# Editing a minibinder against a ferredoxin

The target, a ferredoxin from a Flavobacteriaceae bacterium: MKSNELDISLKIVDRKGNVHIVDAPIDMGLNLMDIVRMYDLAPDGTIGVCGGIAMCASCQCYILSSHKLLDKSDEEEAMLGDVIEVKRNSRLACQIQINSELEGLAIELAPAELD

The starting design, a 68-residue minibinder: QSRESRIREAIYILMRFIRWIRRRKKKNGKIPEKHVVSIFRRLAYRLGLSPEEAERFLELLRKYLAEQ

The predicted pose of the binder on its target:
Amino acid sequence: MKSNELDISLKIVDRKGNVHIVDAPIDMGLNLMDIVRMYDLAPDGTIGVCGGIAMCASCQCYILSSHKLLDKSDEEEAMLGDVIEVKRNSRLACQIQINSELEGLAIELAPAELD
Amino acid sequence: QSRESRIREAIYILMRFIRWIRRRKKKNGKIPEKHVVSIFRRLAYRLGLSPEEAERFLELLRKYLAEQ
């Protein structure tokens, strides 16, 4: 079994505009927020404040590629309805599960919630 | 699926997690330990490990991370 068949490559634009190409394993129950935190792409305390339960928008990101994602849950829709800088392509990173269909997914981290 | 087969599969996946963490450590120099521990515990639970088994693997994880 080839080890790299279980990893995908992601493109993440951080809040400073720097581009990061990172690998993510698809079989460990990780979400996109886990990847951002593991690679230290946002300062501690500014992402995933609620631990990924969609109770805050601190993990908002913008989907830059054309991948098909699962529909937003009601909780995600409600949370996105209350944030600043929301866009048509806004998602909460904690709600995006890493799987093989997301090879090459490109996202941009939204600004930190200041309000 | 036997318990032994499930445990071997769990160990395989956990070892892959540790290797991924070490590749990240090599690239960035520091490990965000609290995030690593949080994800590890979630993964161990998902894989069906008992709390005692999870804590034993966590101690090994910390040891491996400290060696780098």
């Amino acid at each position: 079994m080839k080890s790299n068949e279980l990893d995908i490559s992601l493109k993440i634009v951080d809040r400073k505009g720097n581009v990061h190409i990172v690998d993510a394993p698809i079989d460990m129950g990780l979400n996109l927020m886990d990847i951002v935190r593991m690679y230290d792409l946002a300062p501690d305390g500014t992402i995933g404040v609620c631990g990924g339960i969609a109770m805050c928008a601190s993990c908002q990101c913008y989907i830059l590629s054309s991948h098909k994602l699962l529909d937003k849950s009601d909780e995600e829709e409600a949370m996105l309805g209350d944030v600043i800088e929301v866009k048509r392509n806004s998602r909460l990173a904690c709600q995006i599960q890493i799987n093989s269909e997301l090879e090459g997914l490109a996202i941009e981290l939204a600004p930190a919630e200041l309000d | 699926q036997s318990r032994e087969s499930r445990i071997r599969e769990a160990i395989y996946i956990l070892m892959r997690f540790i290797r991924w963490i070490r590749r990240r450590k090599k690239k960035n120099g520091k490990i965000p330990e609290k995030h690593v521990v949080s994800i590890f515990r979630r993964l161990a639970y998902r894989l069906g490990l008992s709390p005692e088994e999870a804590e034993r693997f966590l101690e090994l994880l910390r040891k491996y991370l400290a060696e780098q």

The site combined hydrophobic target residues, including Pro25, Met28, Met38 and Tyr39, with acidic ones. The binder's first helix laid Ile13, Arg16 and Phe17 on target Met28, Trp20 on target Pro25 and Met38, and Arg24 on target Tyr39. Binder Arg16 and Arg23 formed salt bridges with target Asp27 and Asp7, respectively. From the binder's second helix, Ile39 and Arg42 met target Asp34.

All structures and binding effects described here were computed, not measured.

## 1. Arginine 42 to lysine

The predicted effect of changing arginine 42 to lysine was favorable. Both side chains formed a salt bridge with target Asp34, so the charge pairing survived. Binder Asn28 also gained a contact with target Tyr39, but nothing at position 42 itself explained the preference. This mutant became the running best.

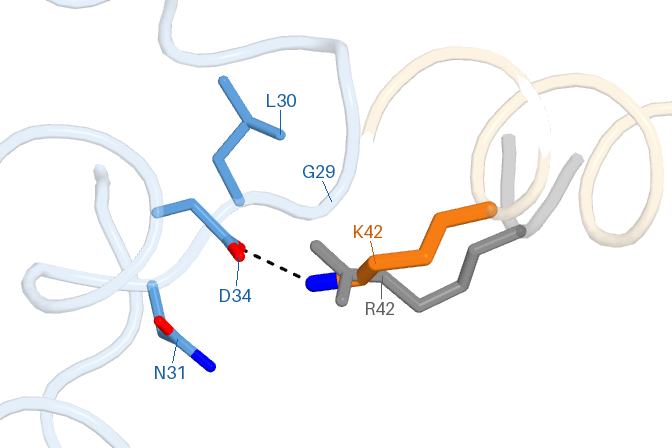
Arginine 42 to lysine near target Asn31 and Asp34, with the old side chain gray, the new one orange and target residues blue. Here and below, any dashes link polar atoms that lie close in one sampled model; some don't hold up in repeat predictions, and the text doesn't count them.

## 2. Tryptophan 20 to tyrosine

Relative to the running best, the tryptophan 20 to tyrosine mutant was predicted to bind worse. Tyrosine kept the hydrogen bond to the backbone of target Asp23 but no longer reached target Leu30, Ile35 or Tyr39. Salt bridges from binder Arg16 and Arg23 were also lost. These wider changes may have mattered more than ring size, and the edit was dropped.

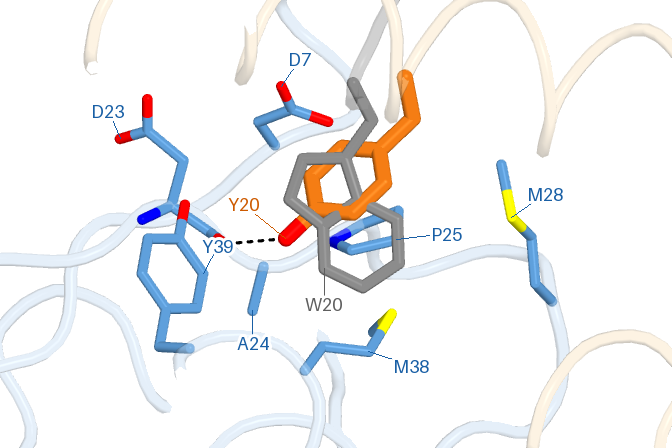
Tryptophan 20 to tyrosine beside target Asp23, Pro25, Met38 and Tyr39.

## 3. Positions 16, 32, 39 and 42

Consider arginine 16 to tyrosine, proline 32 to valine, isoleucine 39 to tryptophan and lysine 42 to asparagine. Together they left the modelled affinity about level with the running best. In a shifted pose, binder positions 16 and 42 lost their salt bridges, while Tyr16 and Val32 hydrogen-bonded to the target backbone and Trp39 covered target Met28, Leu30 and Met38. Gains and losses may have cancelled. None of the edits was kept.

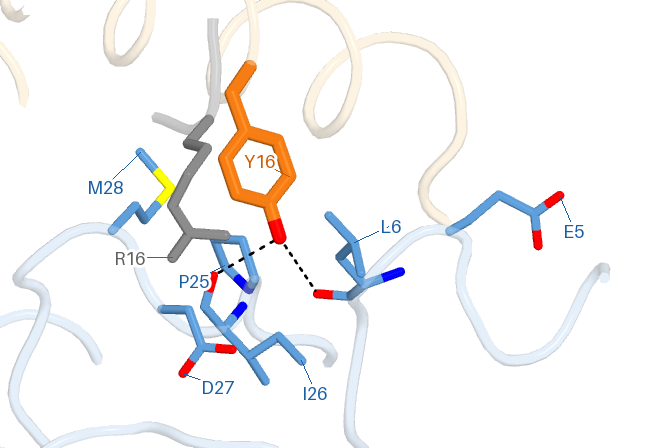
Arginine 16 to tyrosine near target Leu6, Ile26 and Met28, with the old binder superimposed on the new pose.

## 4. Isoleucine 31 to leucine

On changing isoleucine 31 to leucine, predicted binding went up. Neither version of this binder loop residue touched the target consistently in this comparison, so the contacts did not explain the gain. Leucine branches farther from the backbone and might have suited the loop's shape better. The edit was carried forward.

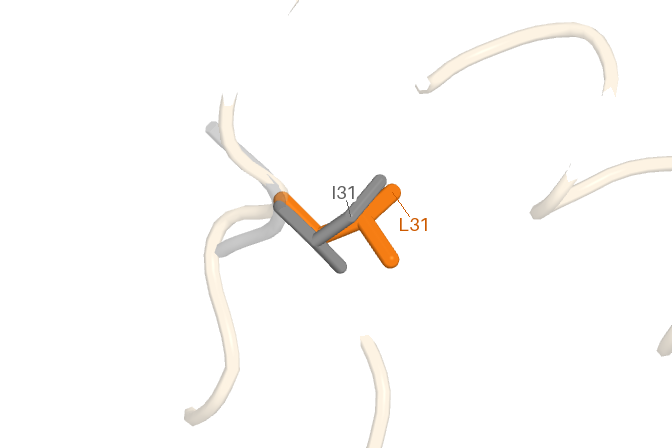
Isoleucine 31 to leucine, with no target residue near enough to draw.

## 5. Positions 32 and 35

The computed effect of proline 32 to lysine with histidine 35 to alanine was favorable. In the binder's loop, Lys32 added a salt bridge with target Asp44 and a main-chain hydrogen bond with target Met38. Unlike proline, lysine offers both a positive charge and a backbone NH. On the second helix, Ala35 still touched target Arg37 but lacked histidine's hydrogen bonds to target Arg37 and Asp44.

The pose also moved, and binder Arg16 traded its salt bridges for a hydrogen bond to the backbone of target Ile26. Neither edit could be credited alone, and both entered the running best.

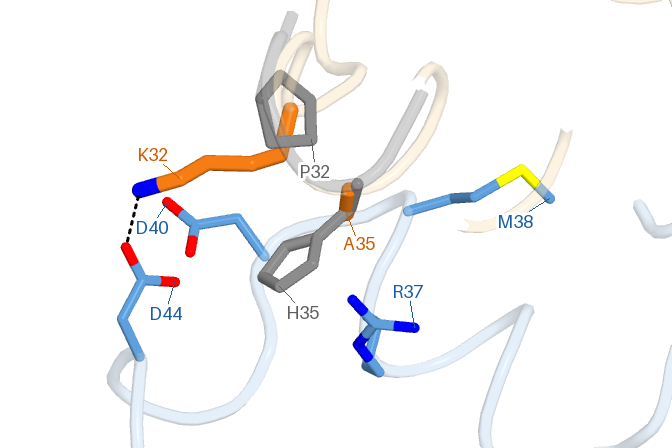
Proline 32 to lysine and histidine 35 to alanine beside target Arg37, Met38, Asp40 and Asp44.

## 6. Tryptophan 20 to phenylalanine

Relative to the running best, the tryptophan 20 to phenylalanine mutant was expected to bind about the same. Phenylalanine gave up a hydrogen bond to target Asp7 and contact with target Met38 and Tyr39, settling against target Asp7, Asp23, Ala24 and Pro25. A new salt bridge from binder Arg23 to target Asp7 perhaps compensated. The running best was unchanged.

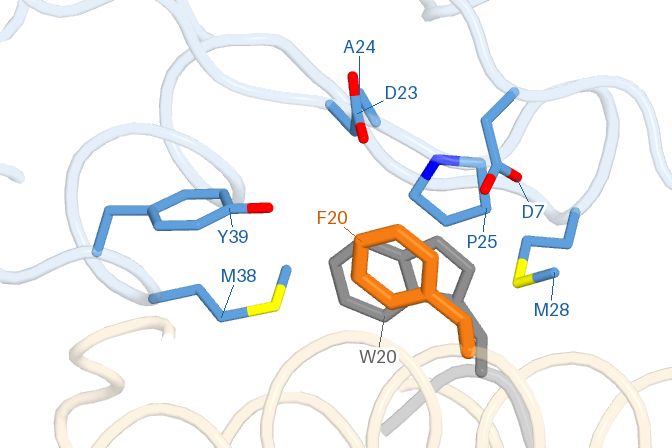
Tryptophan 20 to phenylalanine near target Asp7, Asp23, Ala24 and Pro25.

## 7. Isoleucine 39 to tyrosine

Consider isoleucine 39 to tyrosine. Predicted affinity was lowered relative to the running best. Isoleucine had rested on target Asp34 and Met38. Tyrosine left that methionine and hydrogen-bonded to the target backbone at Met28, Gly29 and Leu30, while binder Ile13, Arg16 and Phe17 lost contacts with the same target loop. The new bonds may thus have come at the first helix's expense. The binder kept Ile39.

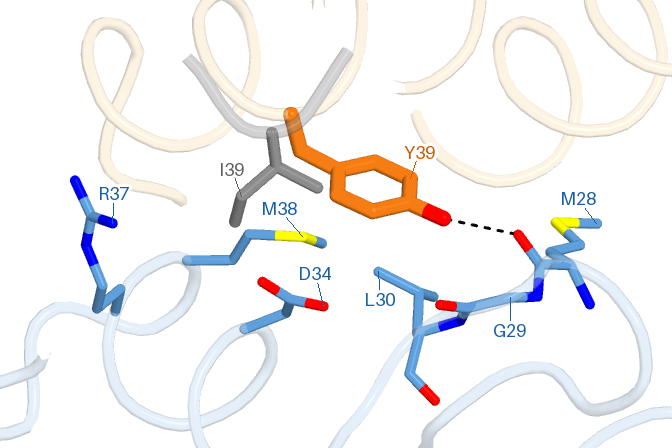
Isoleucine 39 to tyrosine among target Met28, Gly29, Leu30, Asp34 and Met38.

## 8. Positions 3, 12, 20 and 29

With arginine 3 to tyrosine, tyrosine 12 to methionine, tryptophan 20 to phenylalanine and glycine 29 to methionine, modelled binding went up. Positions 3 and 12, on the binder's first helix, had no lasting target contact before or after. In the loop, binder Met29 reached target Tyr39, which glycine had not. Binder Phe20 sat much as in mutant 6 but retained target Met38. Elsewhere, binder Arg23, Arg24 and Leu43 picked up target Asp7, Tyr39 and Met28, respectively.

Since phenylalanine alone had been neutral, the other edits presumably contributed. The added packing on target Tyr39 was a plausible cause, though not isolated. All four edits were carried forward.

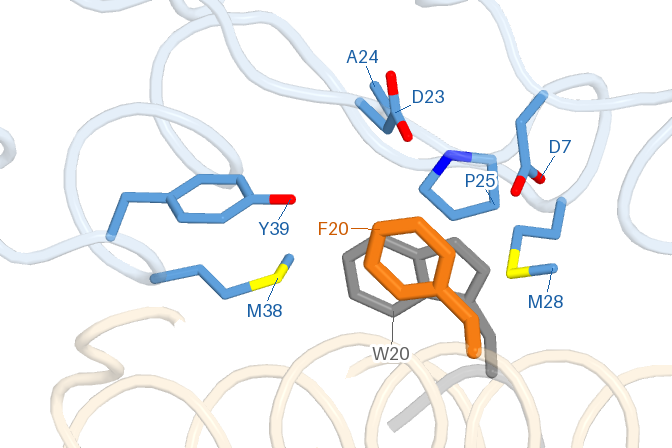
Tryptophan 20 to phenylalanine beside target Asp23, Pro25, Met38 and Tyr39.

## 9. Positions 20, 23, 32 and 43

The predicted effect of phenylalanine 20 to leucine, arginine 23 to asparagine, lysine 32 to valine and leucine 43 to tryptophan was strongly detrimental. The mutant could not be placed reliably on the target. It lacked the ring beside target Pro25 and the charges paired with target Asp7 and Asp44, and carried extra bulk where leucine had met target Met28. Any of these could have contributed, and all were discarded.

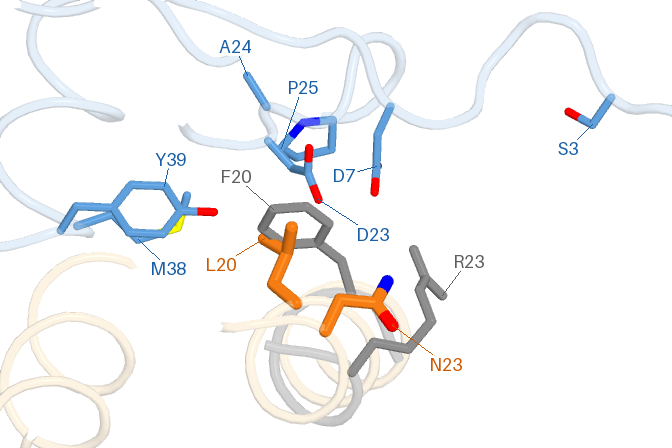
Phenylalanine 20 to leucine and arginine 23 to asparagine near target Ser3, Asp7, Pro25 and Met38.

## 10. Leucine 31 to aspartate

Relative to the running best, the leucine 31 to aspartate mutant was predicted to bind far worse. By this stage binder Leu31 lay against target Met38 and Tyr39, whereas aspartate yielded no trustworthy complex. Burying a carboxylate on a hydrophobic patch, with target Asp40 nearby, was probably costly. Leucine stayed.

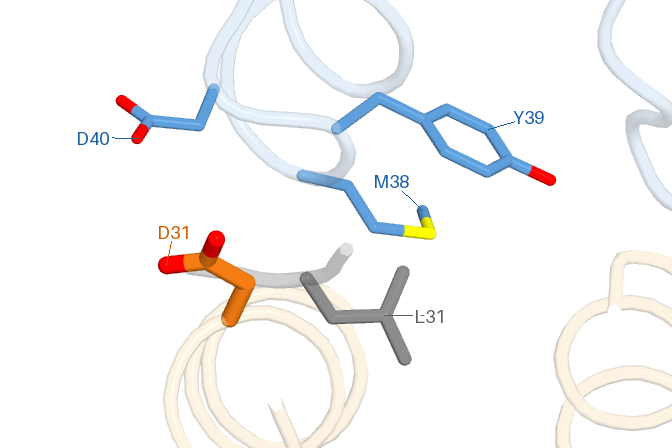
Leucine 31 to aspartate near target Met38, Tyr39 and Asp40, with the mutant superimposed on the earlier pose.

## 11. Isoleucine 39 to threonine

Consider isoleucine 39 to threonine. Computed affinity was neither clearly raised nor lowered. Threonine, which shares isoleucine's branching, preserved the contacts with target Asp34 and Met38, and binder Ser38 gained a hydrogen bond to target Arg37. A compact branched side chain seemed sufficient here, but the edit was not adopted.

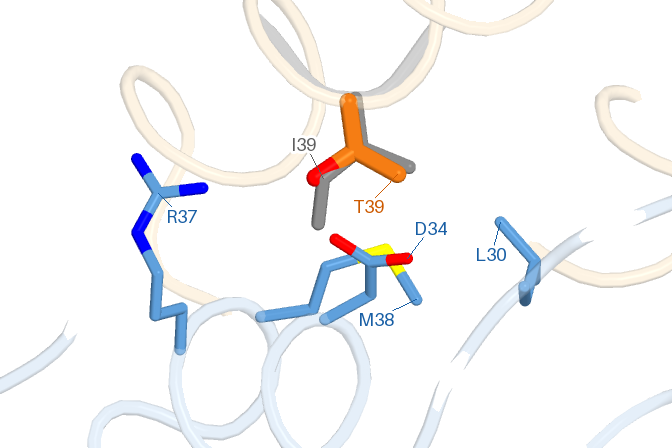
Isoleucine 39 to threonine beside target Asp34, Arg37 and Met38.

## 12. Alanine 35 to methionine

On changing alanine 35 to methionine, predicted binding went down. Both residues leaned on target Arg37, so the contacts offered no clear reason. Confining a long, flexible side chain that found no new partner may have carried a cost. Alanine was retained.

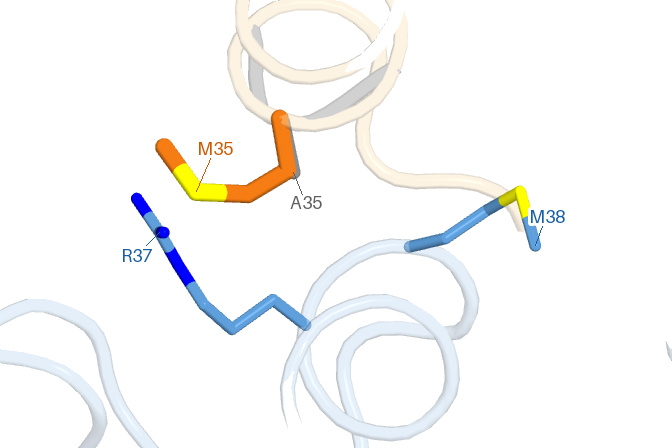
Alanine 35 to methionine beside target Arg37 and Met38.

## 13. Leucine 43 to methionine

The modelled effect of changing leucine 43 to methionine was neutral. From the second helix, methionine kept leucine's contact with target Met28 and added target Leu30. Either hydrophobic side chain apparently suited this patch, and the running best kept leucine.

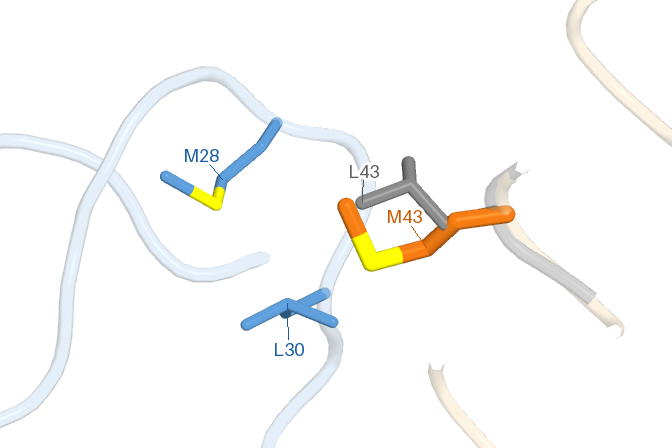
Leucine 43 to methionine beside target Met28 and Leu30.

## 14. Lysine 42 to glutamate

Relative to the running best, the lysine 42 to glutamate mutant was expected to bind worse. The salt bridge with target Asp34 gave way to a close approach of negative charges. Glutamate did pair with target Arg37, but this seemingly failed to offset the repulsion and a lost contact between binder Arg24 and target Tyr39. Lysine remained.

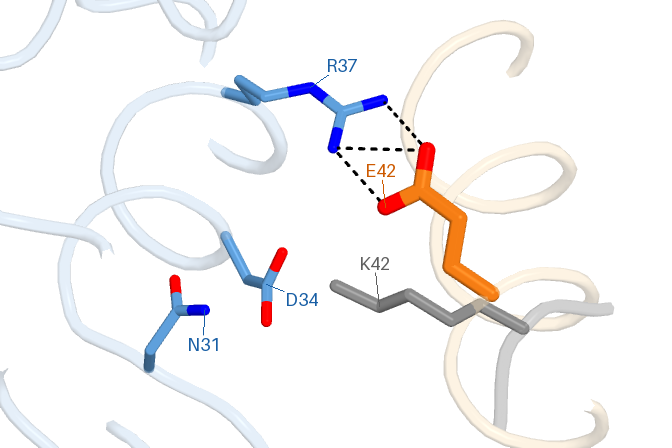
Lysine 42 to glutamate near target Asn31, Asp34 and Arg37.

## 15. Positions 17, 24, 35 and 42

Consider phenylalanine 17 to leucine, arginine 24 to asparagine, alanine 35 to glycine and lysine 42 to phenylalanine. Predicted affinity was sharply lowered. Binder Leu17 held target Met28 but lost Leu30 and Met38. Binder Asn24 hydrogen-bonded to target Tyr39, but the salt bridges with target Asp23 and Asp34 vanished, and binder Gly35 and Phe42 only grazed the surface. Glycine may also have loosened the second helix. The blame could not be divided, and no edit was kept.

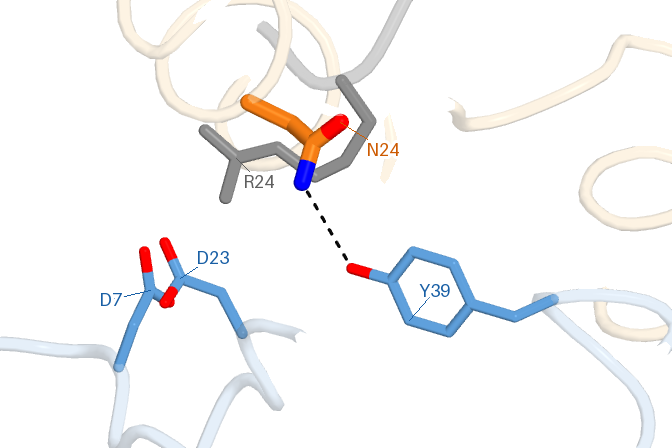
Arginine 24 to asparagine near target Asp7, Asp23 and Tyr39.

## 16. Lysine 32 to histidine

On changing lysine 32 to histidine, computed binding roughly stayed put. Histidine preserved the main-chain hydrogen bond with target Met38 and touched target Asp40 and Asp44 without a salt bridge. That bridge therefore appeared dispensable, although the running best kept lysine.

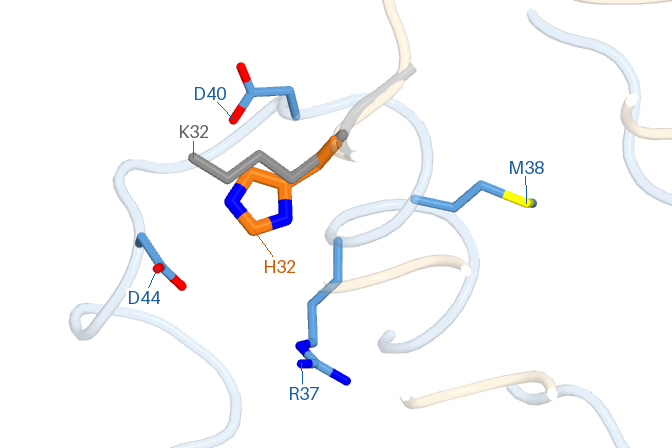
Lysine 32 to histidine beside target Met38, Asp40 and Asp44.

## 17. Serine 38 to threonine

The predicted effect of changing serine 38 to threonine was neutral. This serine on the second helix had only brushed target Arg37, and threonine found no consistent partner, suggesting a peripheral position. The edit was not carried forward.

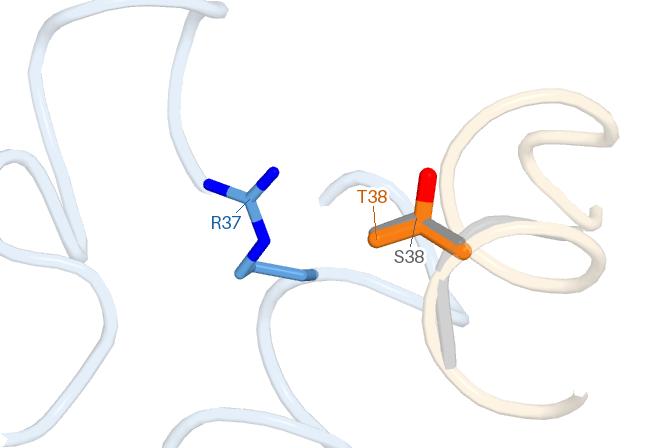
Serine 38 to threonine near target Arg37.

## 18. Positions 20, 23, 24 and 32

Relative to the running best, the mutant combining phenylalanine 20 to valine, arginine 23 to lysine, arginine 24 to histidine and lysine 32 to isoleucine was predicted to bind far worse. No dependable placement emerged, leaving only the old contacts as clues. Binder Phe20 had supplied broad packing, Arg23 had engaged target Ser3, Asn4 and Asp7, and binder Arg24 and Lys32 had paired with target Asp23 and Asp44. Disturbing these together probably removed too much support. The edits were dropped.

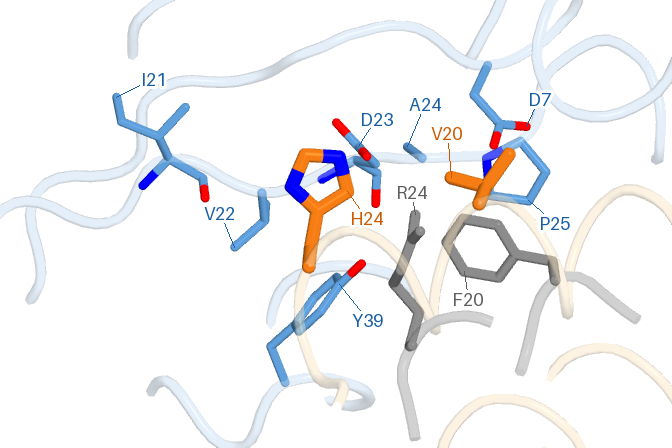
Phenylalanine 20 to valine and arginine 24 to histidine near target Asp7, Asp23, Pro25 and Tyr39, with the mutant superimposed on the earlier pose.

## The overall best

The best design was mutant 8: QSYESRIREAIMILMRFIRFIRRRKKKNMKLKEKAVVSIFRKLAYRLGLSPEEAERFLELLRKYLAEQ

It differed from the start at Tyr3, Met12, Phe20, Met29, Leu31, Lys32, Ala35 and Lys42. It was predicted to bind far better, with a confidently modelled interface.

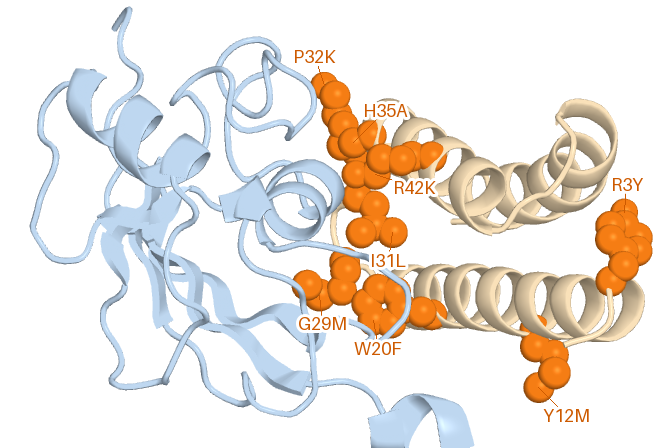
The final complex, with the target pale blue, the binder pale orange and side chains that differ from the start as orange spheres.

## What this target wants from a binder

The predictions favored hydrophobic cover over target Pro25, Met28, Leu30, Met38 and Tyr39. The binder supplied it through Ile13, Phe17 and Phe20 on the first helix, Met29 and Leu31 in the loop, and Val36, Ile39 and Leu43 on the second helix. Binder position 20 accepted phenylalanine or tryptophan, 39 isoleucine or threonine, and 43 leucine or methionine, while 35 preferred alanine to methionine.

Around that patch, the predictions favored positive side chains facing acids: binder Arg23 at target Asp7, binder Arg24 at target Asp23 and, best supported by single edits, binder Lys42 at target Asp34. At binder position 32, lysine and histidine served similarly, both with a backbone hydrogen bond to target Met38.

The predictions argued against acids at binder positions 31 and 42, tyrosine at 20 or 39, and removing aromatic packing and salt bridges together.